The binder covers a patch of the target made up of a short helix, the loop that follows it, and a second loop from later in the chain. The patch mixes charged and polar side chains with exposed rings. The target is a lipid/polyisoprenoid-binding YceI-like domain-containing protein from a Rhodospirillaceae bacterium, and the binder is a helical minibinder of 92 residues. All structures and binding effects here are model predictions, and experiments might show otherwise.

Target sequence: MLAGTVLTRTVQRFLAADYPIDPAHSSVNFRIDHNGFSSIWGRVNEGSGTISFDPADPESASINLVIQADSVDTNHADRNNHLRSPDFFNTAEFPEITFVSTAVEVTGDNTANVAGDLTMMGVTKEVVFATTFNQVGGFSWAPDTEVVGFSASGTVDRTEFGMMFGVGGLGSEVQVNFEVEAN

Starting binder: MEKSVLEIVREIFNVIGKQGEDFPEVLNKKVEELIDDEEEREKAAEMLIEAYGKNGTAEARFESLVELLMFAKDLSEEEAEKELMMALYYLI

At the start, the binder's first helix runs along the target helix, with Arg10 forming a salt bridge to target Asp78 and Asn14 hydrogen bonding to target Asn81. The binder's third and fourth helices meet target Pro86, and its C-terminal end reaches target Phe165. Every mutation is in the binder, and each variant is compared with its parent, the best design up to that point.

## Variant 1: positions 13 and 61

Phe13 to Leu, in the first helix, and Arg61 to Phe, in the fourth, give a better predicted binder. Leu13 rests on target His82, as the phenylalanine did. Arg61 lay against target Pro86 and hydrogen bonded to its backbone, whereas Phe61 spreads across target Ser85, Pro86 and Asp87. An aromatic face is a natural partner for a proline ring.

The binder also shifts. Its Asn55 and Gly56 gain backbone hydrogen bonds to target Glu93, and Gly56 also to target Asn90, while binder Gln19 leaves target Pro86 and binder Tyr52 leaves target Asp87. Neither mutation can be credited alone, and both are carried forward.

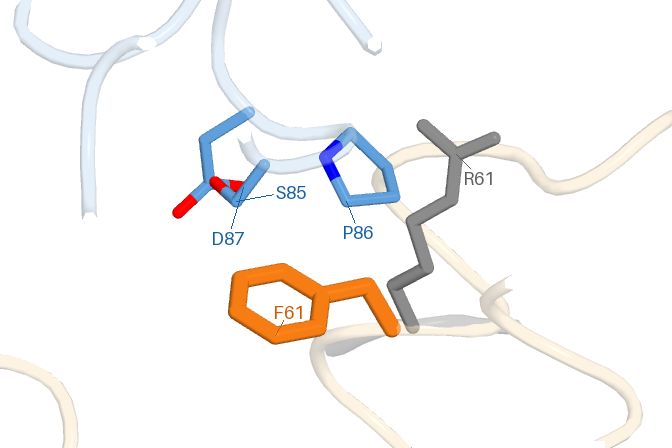
Arg61 to Phe beside target Ser85, Pro86 and Asp87, with the old binder laid onto the new pose, the old side chain in gray, the new one in orange and target residues in blue. Here and below, any dashes link polar atoms that lie close in one sampled model; the text goes by what most predictions agree on, which may be fewer bonds.

## Variant 2: positions 51 and 58

With Ala51 to Gly and Ala58 to Leu, the design is predicted to bind far worse. In the parent, Ala51 in the third helix grazes target Pro86, and Ala58 in the fourth grazes target Pro86 and Asp87. The variant has no reliable placement on the target. Glycine may loosen its helix and leucine may crowd the target loop, but the effects cannot be separated. Both alanines stay.

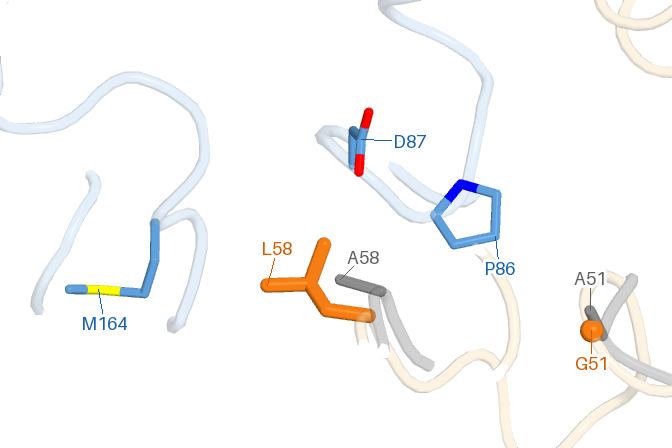
Ala58 to Leu and Ala51 to Gly, with target Pro86, Asp87 and Met164.

## Variant 3: position 52

Tyr52 to Phe leaves predicted binding about the same. The tyrosine, in the third helix, lies against target Ser85 and Pro86, while the phenylalanine only brushes target Ala92. Binder Asn55 and Gly56 also lose their backbone hydrogen bonds to target Glu93. These contacts appear dispensable, but removing the hydroxyl brings no benefit, and the parent is kept.

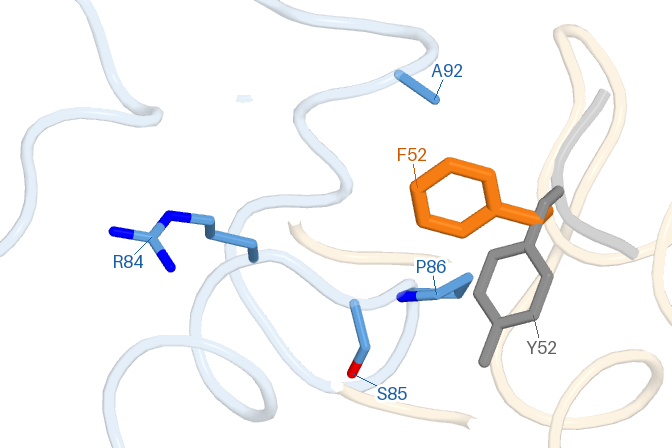
Tyr52 to Phe, with target Arg84, Ser85, Pro86 and Ala92.

## Variant 4: position 61

Phe61 to Tyr underperforms badly in silico. The parent's ring covers target Ser85, Pro86 and Asp87, but the variant cannot be positioned with confidence. The only addition is a hydroxyl, which may be hard to accommodate against this loop, though there are no dependable contacts to confirm that. Phe61 remains.

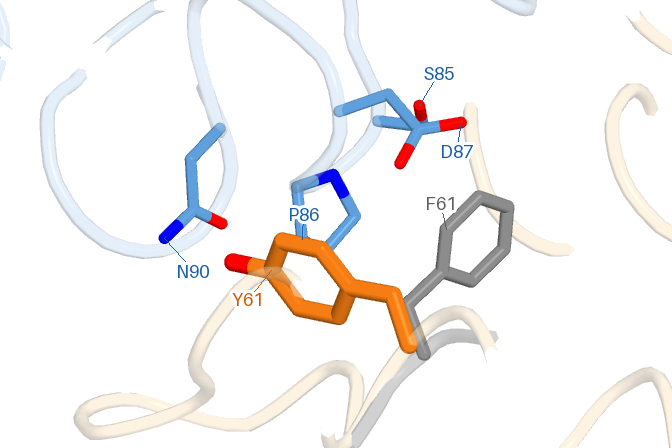
Phe61 to Tyr, with the variant laid onto the parent's pose beside target Ser85, Pro86, Asp87 and Asn90.

## Variant 5: position 62

Phe62 to Arg is expected to enhance affinity. This fourth-helix phenylalanine had no consistent contact with the target, whereas arginine forms a salt bridge with target Asp87. Binder Met85 also comes to rest on target Phe165. The gain plausibly comes from giving the target's carboxylate a positive partner, right beside the loop packing of binder Phe61. This variant becomes the parent.

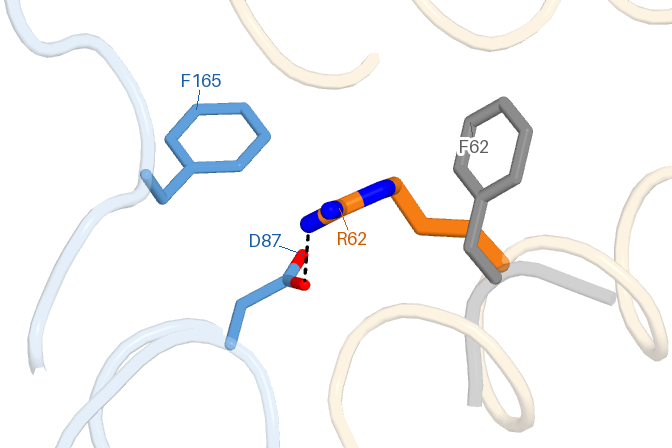
Phe62 to Arg, with target Asp87 and Phe165.

## Variant 6: position 34

Leu34 to Phe makes no appreciable difference to predicted binding. The position is in the second helix, and neither side chain engages the target. Binder Ile92 picks up packing on target His82, but that distant change brings no evident advantage. Leu34 is retained.

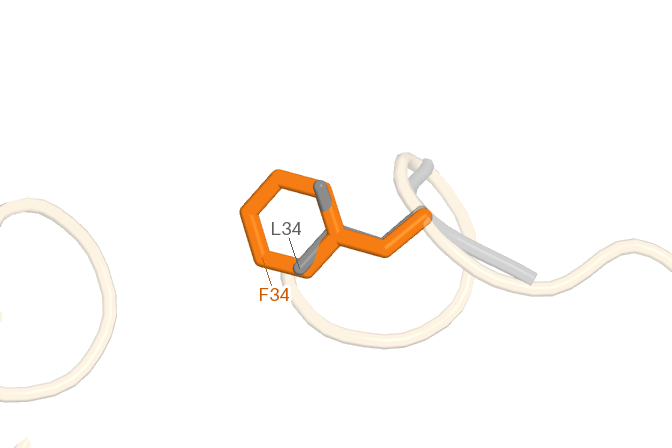
Leu34 to Phe, with no target residue close enough to be drawn.

## Variant 7: positions 58 and 61

Ala58 to Arg together with Phe61 to Leu is predicted to destabilize the complex severely. Where alanine only skimmed the loop, Arg58 forms a salt bridge with target Asp87 and leans on target Met164. Leu61, however, keeps only target Pro86 from the stretch that phenylalanine covered, and binder Met85 loses target Phe165.

Reduced loop coverage, bulk at position 58, or both could be responsible. A new salt bridge does not guarantee a better design, and neither mutation is kept.

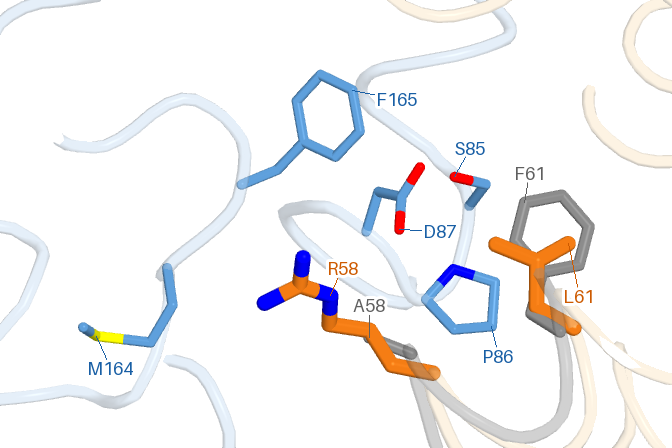
Phe61 to Leu and Ala58 to Arg, with target Ser85, Pro86, Asp87, Met164 and Phe165.

## Variant 8: position 58

Ala58 to Asn yields a much poorer predicted binder. Like alanine, asparagine makes only glancing contact with target Pro86 and Asp87. Target Phe165 gains binder Arg62 as a partner and loses binder Met85. These small changes do not explain so large a drop, although asparagine is both larger than alanine and less suited to a helix. The parent stands.

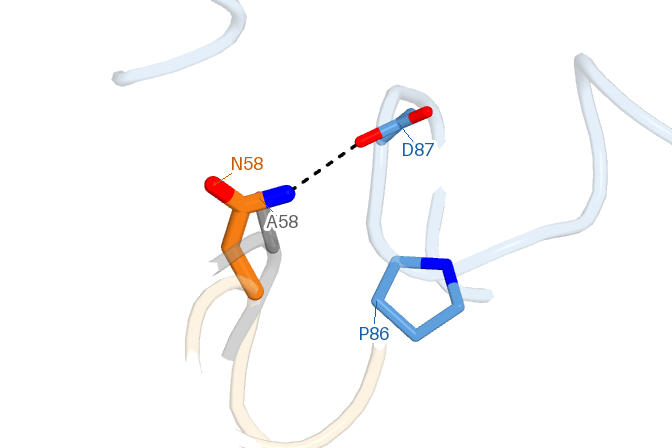
Ala58 to Asn, with target Pro86 and Asp87.

## Variant 9: position 61

Phe61 to Tyr, now in a parent carrying Arg62, is predicted to bind worse. This time the complex can be placed, and tyrosine covers target Ser85, Pro86 and Asp87 just as phenylalanine does. The contacts offer no explanation, but the direction agrees with variant 4. One possibility is that the hydroxyl sheds water without finding a good hydrogen-bond partner. Phe61 stays.

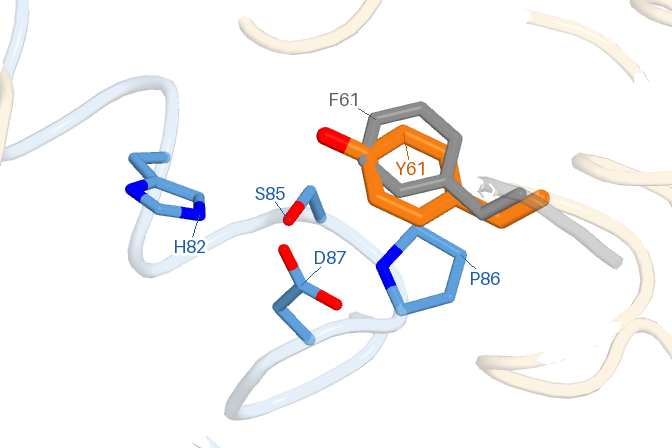
Phe61 to Tyr, with target His82, Ser85, Pro86 and Asp87.

## Variant 10: position 88

Leu88 to Val is expected to reduce affinity sharply. Both side chains, projecting from the fifth helix, touch target His82 and Phe165, so no partner is lost. Valine is shorter and branches next to the backbone, so it may fill the space between those rings less snugly while also weakening the helix. Leucine is kept.

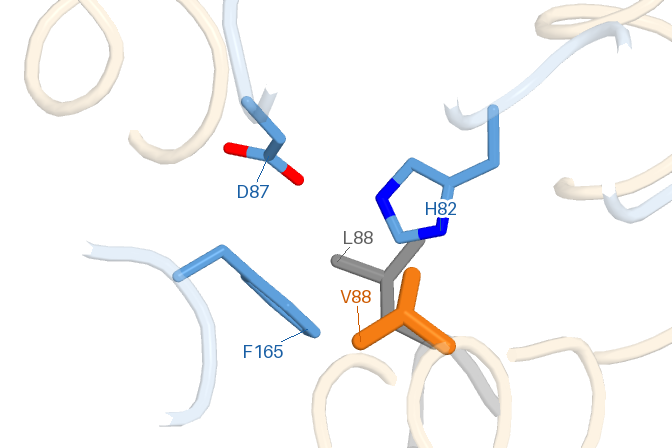
Leu88 to Val, with target His82, Asp87 and Phe165.

## Variant 11: positions 13 and 85

The combination of Leu13 to Gln and Met85 to Gln falls far below the parent in silico. In the parent, Leu13 sits on target His82, and Met85, in the fifth helix, sits on target Phe165. With both replaced, no trustworthy binding pose emerges. Polar amides are probably poor substitutes for nonpolar packing against these rings, though either mutation might account for the loss. Both are dropped.

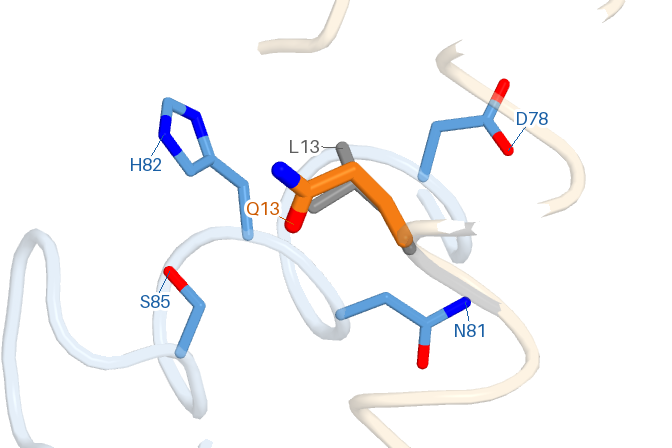
Leu13 to Gln, with the variant laid onto the parent's pose beside target Asp78, Asn81, His82 and Ser85.

## Variant 12: position 52

Tyr52 to Phe, made in the Arg62 parent, is predicted to bind about equally well. Here the tyrosine lies against target Ala92, which the phenylalanine only skims, and binder Tyr89 loses contact with target Gly166. As in variant 3, the hydroxyl seems to matter little. The parent is unchanged.

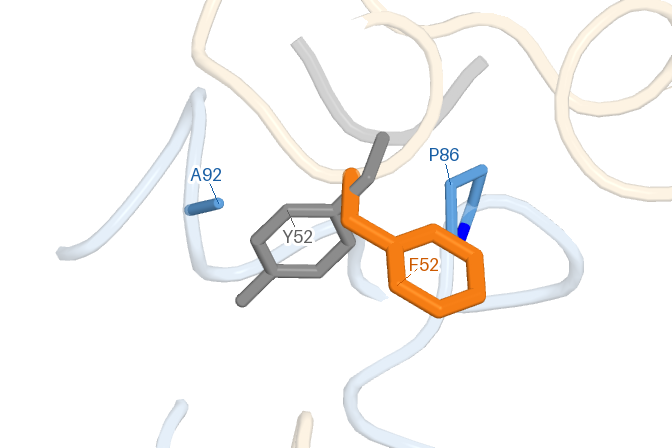
Tyr52 to Phe, with target Pro86 and Ala92.

## Variant 13: position 18

Lys18 to Glu has essentially no effect on expected affinity. Either side chain, in the loop after the first helix, makes only marginal contact with target Asn81. Tolerance of a charge reversal suggests that this position has no important electrostatic role in this parent. Lys18 remains.

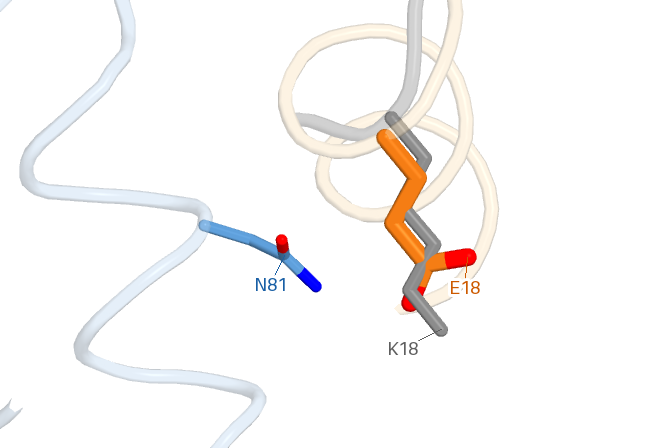
Lys18 to Glu, with target Asn81.

## Variant 14: position 58

Ala58 to Lys is predicted to bind much worse. In place of alanine's light touch on target Pro86 and Asp87, lysine reaches out to hydrogen bond with the backbone of target Gly162. Binder Arg62 also gains packing on target Phe165. Added contacts do not explain a loss, but the result fits the idea that this site has little room for larger side chains. Ala58 is retained.

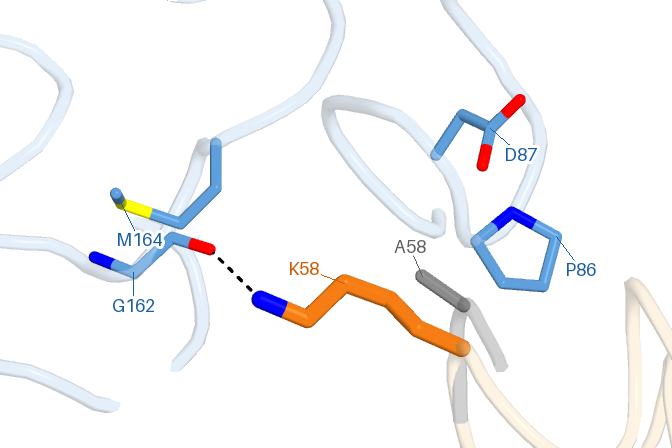
Ala58 to Lys, with target Pro86, Asp87, Gly162 and Met164.

## Variant 15: position 16

Ile16 to Ala outperforms the parent by a wide margin in silico. This first-helix isoleucine touched target Ser85 in the starting design, but it has no persistent target contact in the parent, and neither does the alanine.

The gains appear elsewhere: binder Lys18 settles against target Asp70 and Arg84, and binder Tyr52 against target Ser85. Trimming a bulky, branched side chain may let its neighbors approach the target more closely, and alanine also favors the helix. The mutation is carried forward.

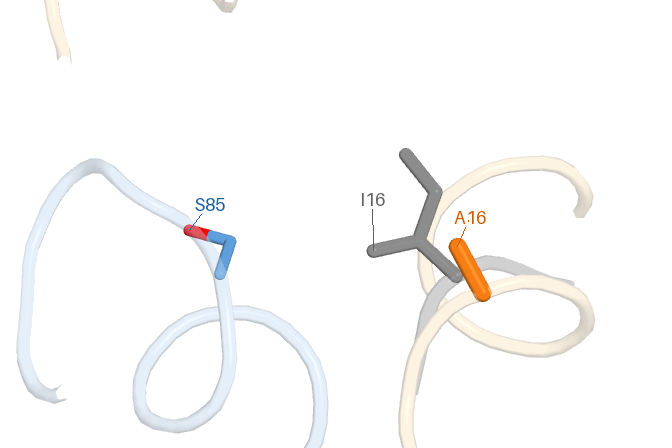
Ile16 to Ala, with target Ser85.

## Variant 16: position 28

Asn28 to Lys performs on a par with the new parent in silico. Like position 34, this site lies in the second helix and stays clear of the target with either residue. The added charge has no partner across the interface, and it is not adopted.

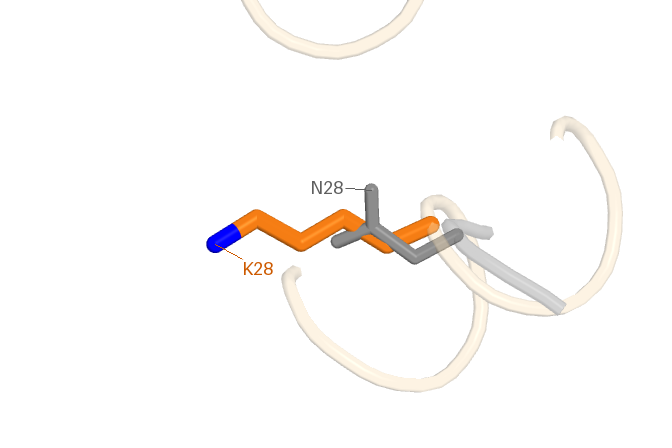
Asn28 to Lys, with no target residue near enough to appear.

## Variant 17: position 10

Arg10 to Leu is predicted to destabilize the complex. Leucine preserves the packing on target Asp78 but cannot form arginine's salt bridge. Binder Leu91 also leaves target Asp78, binder Ile92 loses its backbone hydrogen bond to target Arg79, and binder Lys18 leaves target Arg84. The charge pair may therefore help hold the surrounding interface in place. Arg10 stays.

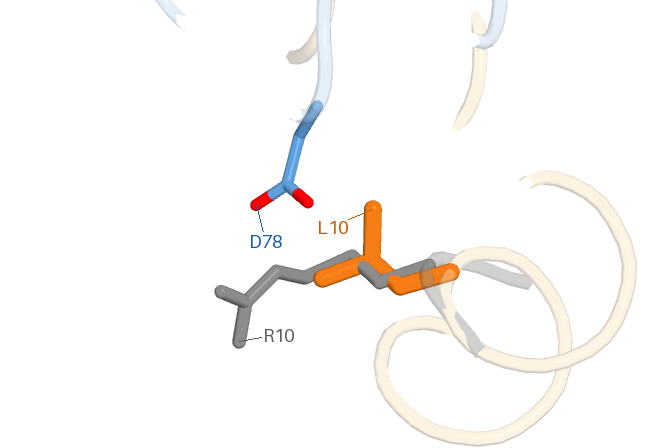
Arg10 to Leu, with target Asp78.

## Variant 18: position 58

Ala58 to Ser is a poorer predicted binder. Serine turns alanine's faint contact with the loop into a hydrogen bond to target Asp87, and binder Ile92 gains packing on target His82. However, binder Asn14 loses its hydrogen bond to target Asn81. Even a small polar addition may disturb the fit here, and the parent is kept.

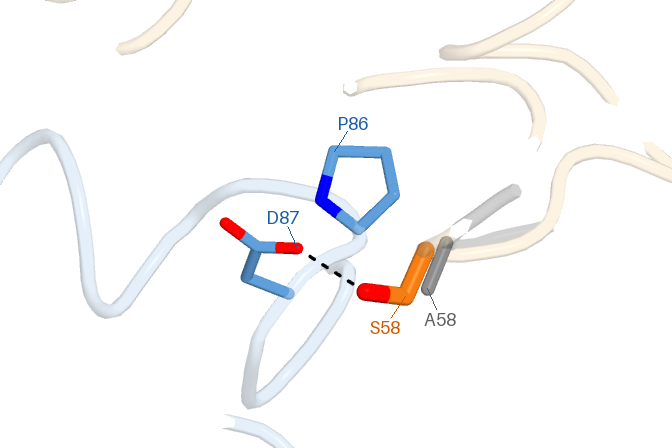
Ala58 to Ser, with target Pro86 and Asp87.

## What the target favors

The best design overall is variant 15, which carries Phe13 to Leu, Ile16 to Ala, Arg61 to Phe and Phe62 to Arg. It is predicted to bind far better than the starting design, with a confidently modelled interface.

Final binder: MEKSVLEIVREILNVAGKQGEDFPEVLNKKVEELIDDEEEREKAAEMLIEAYGKNGTAEAFRESLVELLMFAKDLSEEEAEKELMMALYYLI

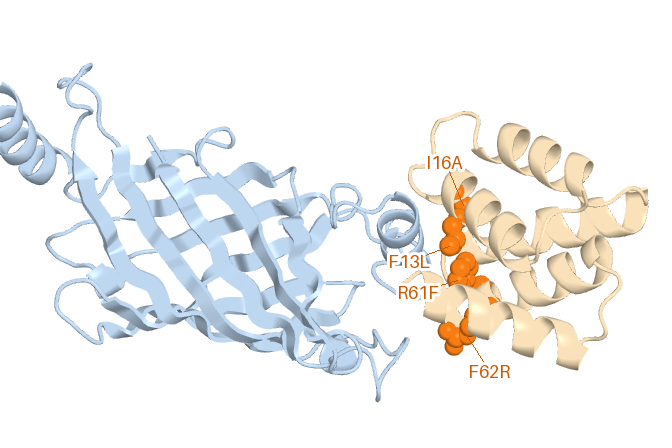
The whole final complex, with the target in pale blue, the binder in pale orange and the side chains that differ from the start as orange spheres.

The predictions favor positive partners for the target's aspartates, with binder Arg10 paired to target Asp78 and binder Arg62 to target Asp87. They also favor nonpolar packing on its exposed rings. Binder Phe61 covers the loop around target Pro86, where tyrosine does worse. Binder Leu88 spans target His82 and Phe165, where valine does far worse. Binder Leu13 and Met85 flank the same rings, although their importance was tested only jointly. Binder Asn14, Tyr89, Leu91 and Ile92 add further contacts but were never mutated.

Alanine is favored at binder positions 16 and 58. Every variant that replaces Ala58 is a poorer predicted binder, even when it adds a hydrogen bond or salt bridge. The substitutions tried at binder positions 18, 28, 34 and 52 make little difference. The predictions argue against crowding the target's Pro86 loop, shortening the binder's ring-packing side chains or making them polar, and leaving either target aspartate without its arginine.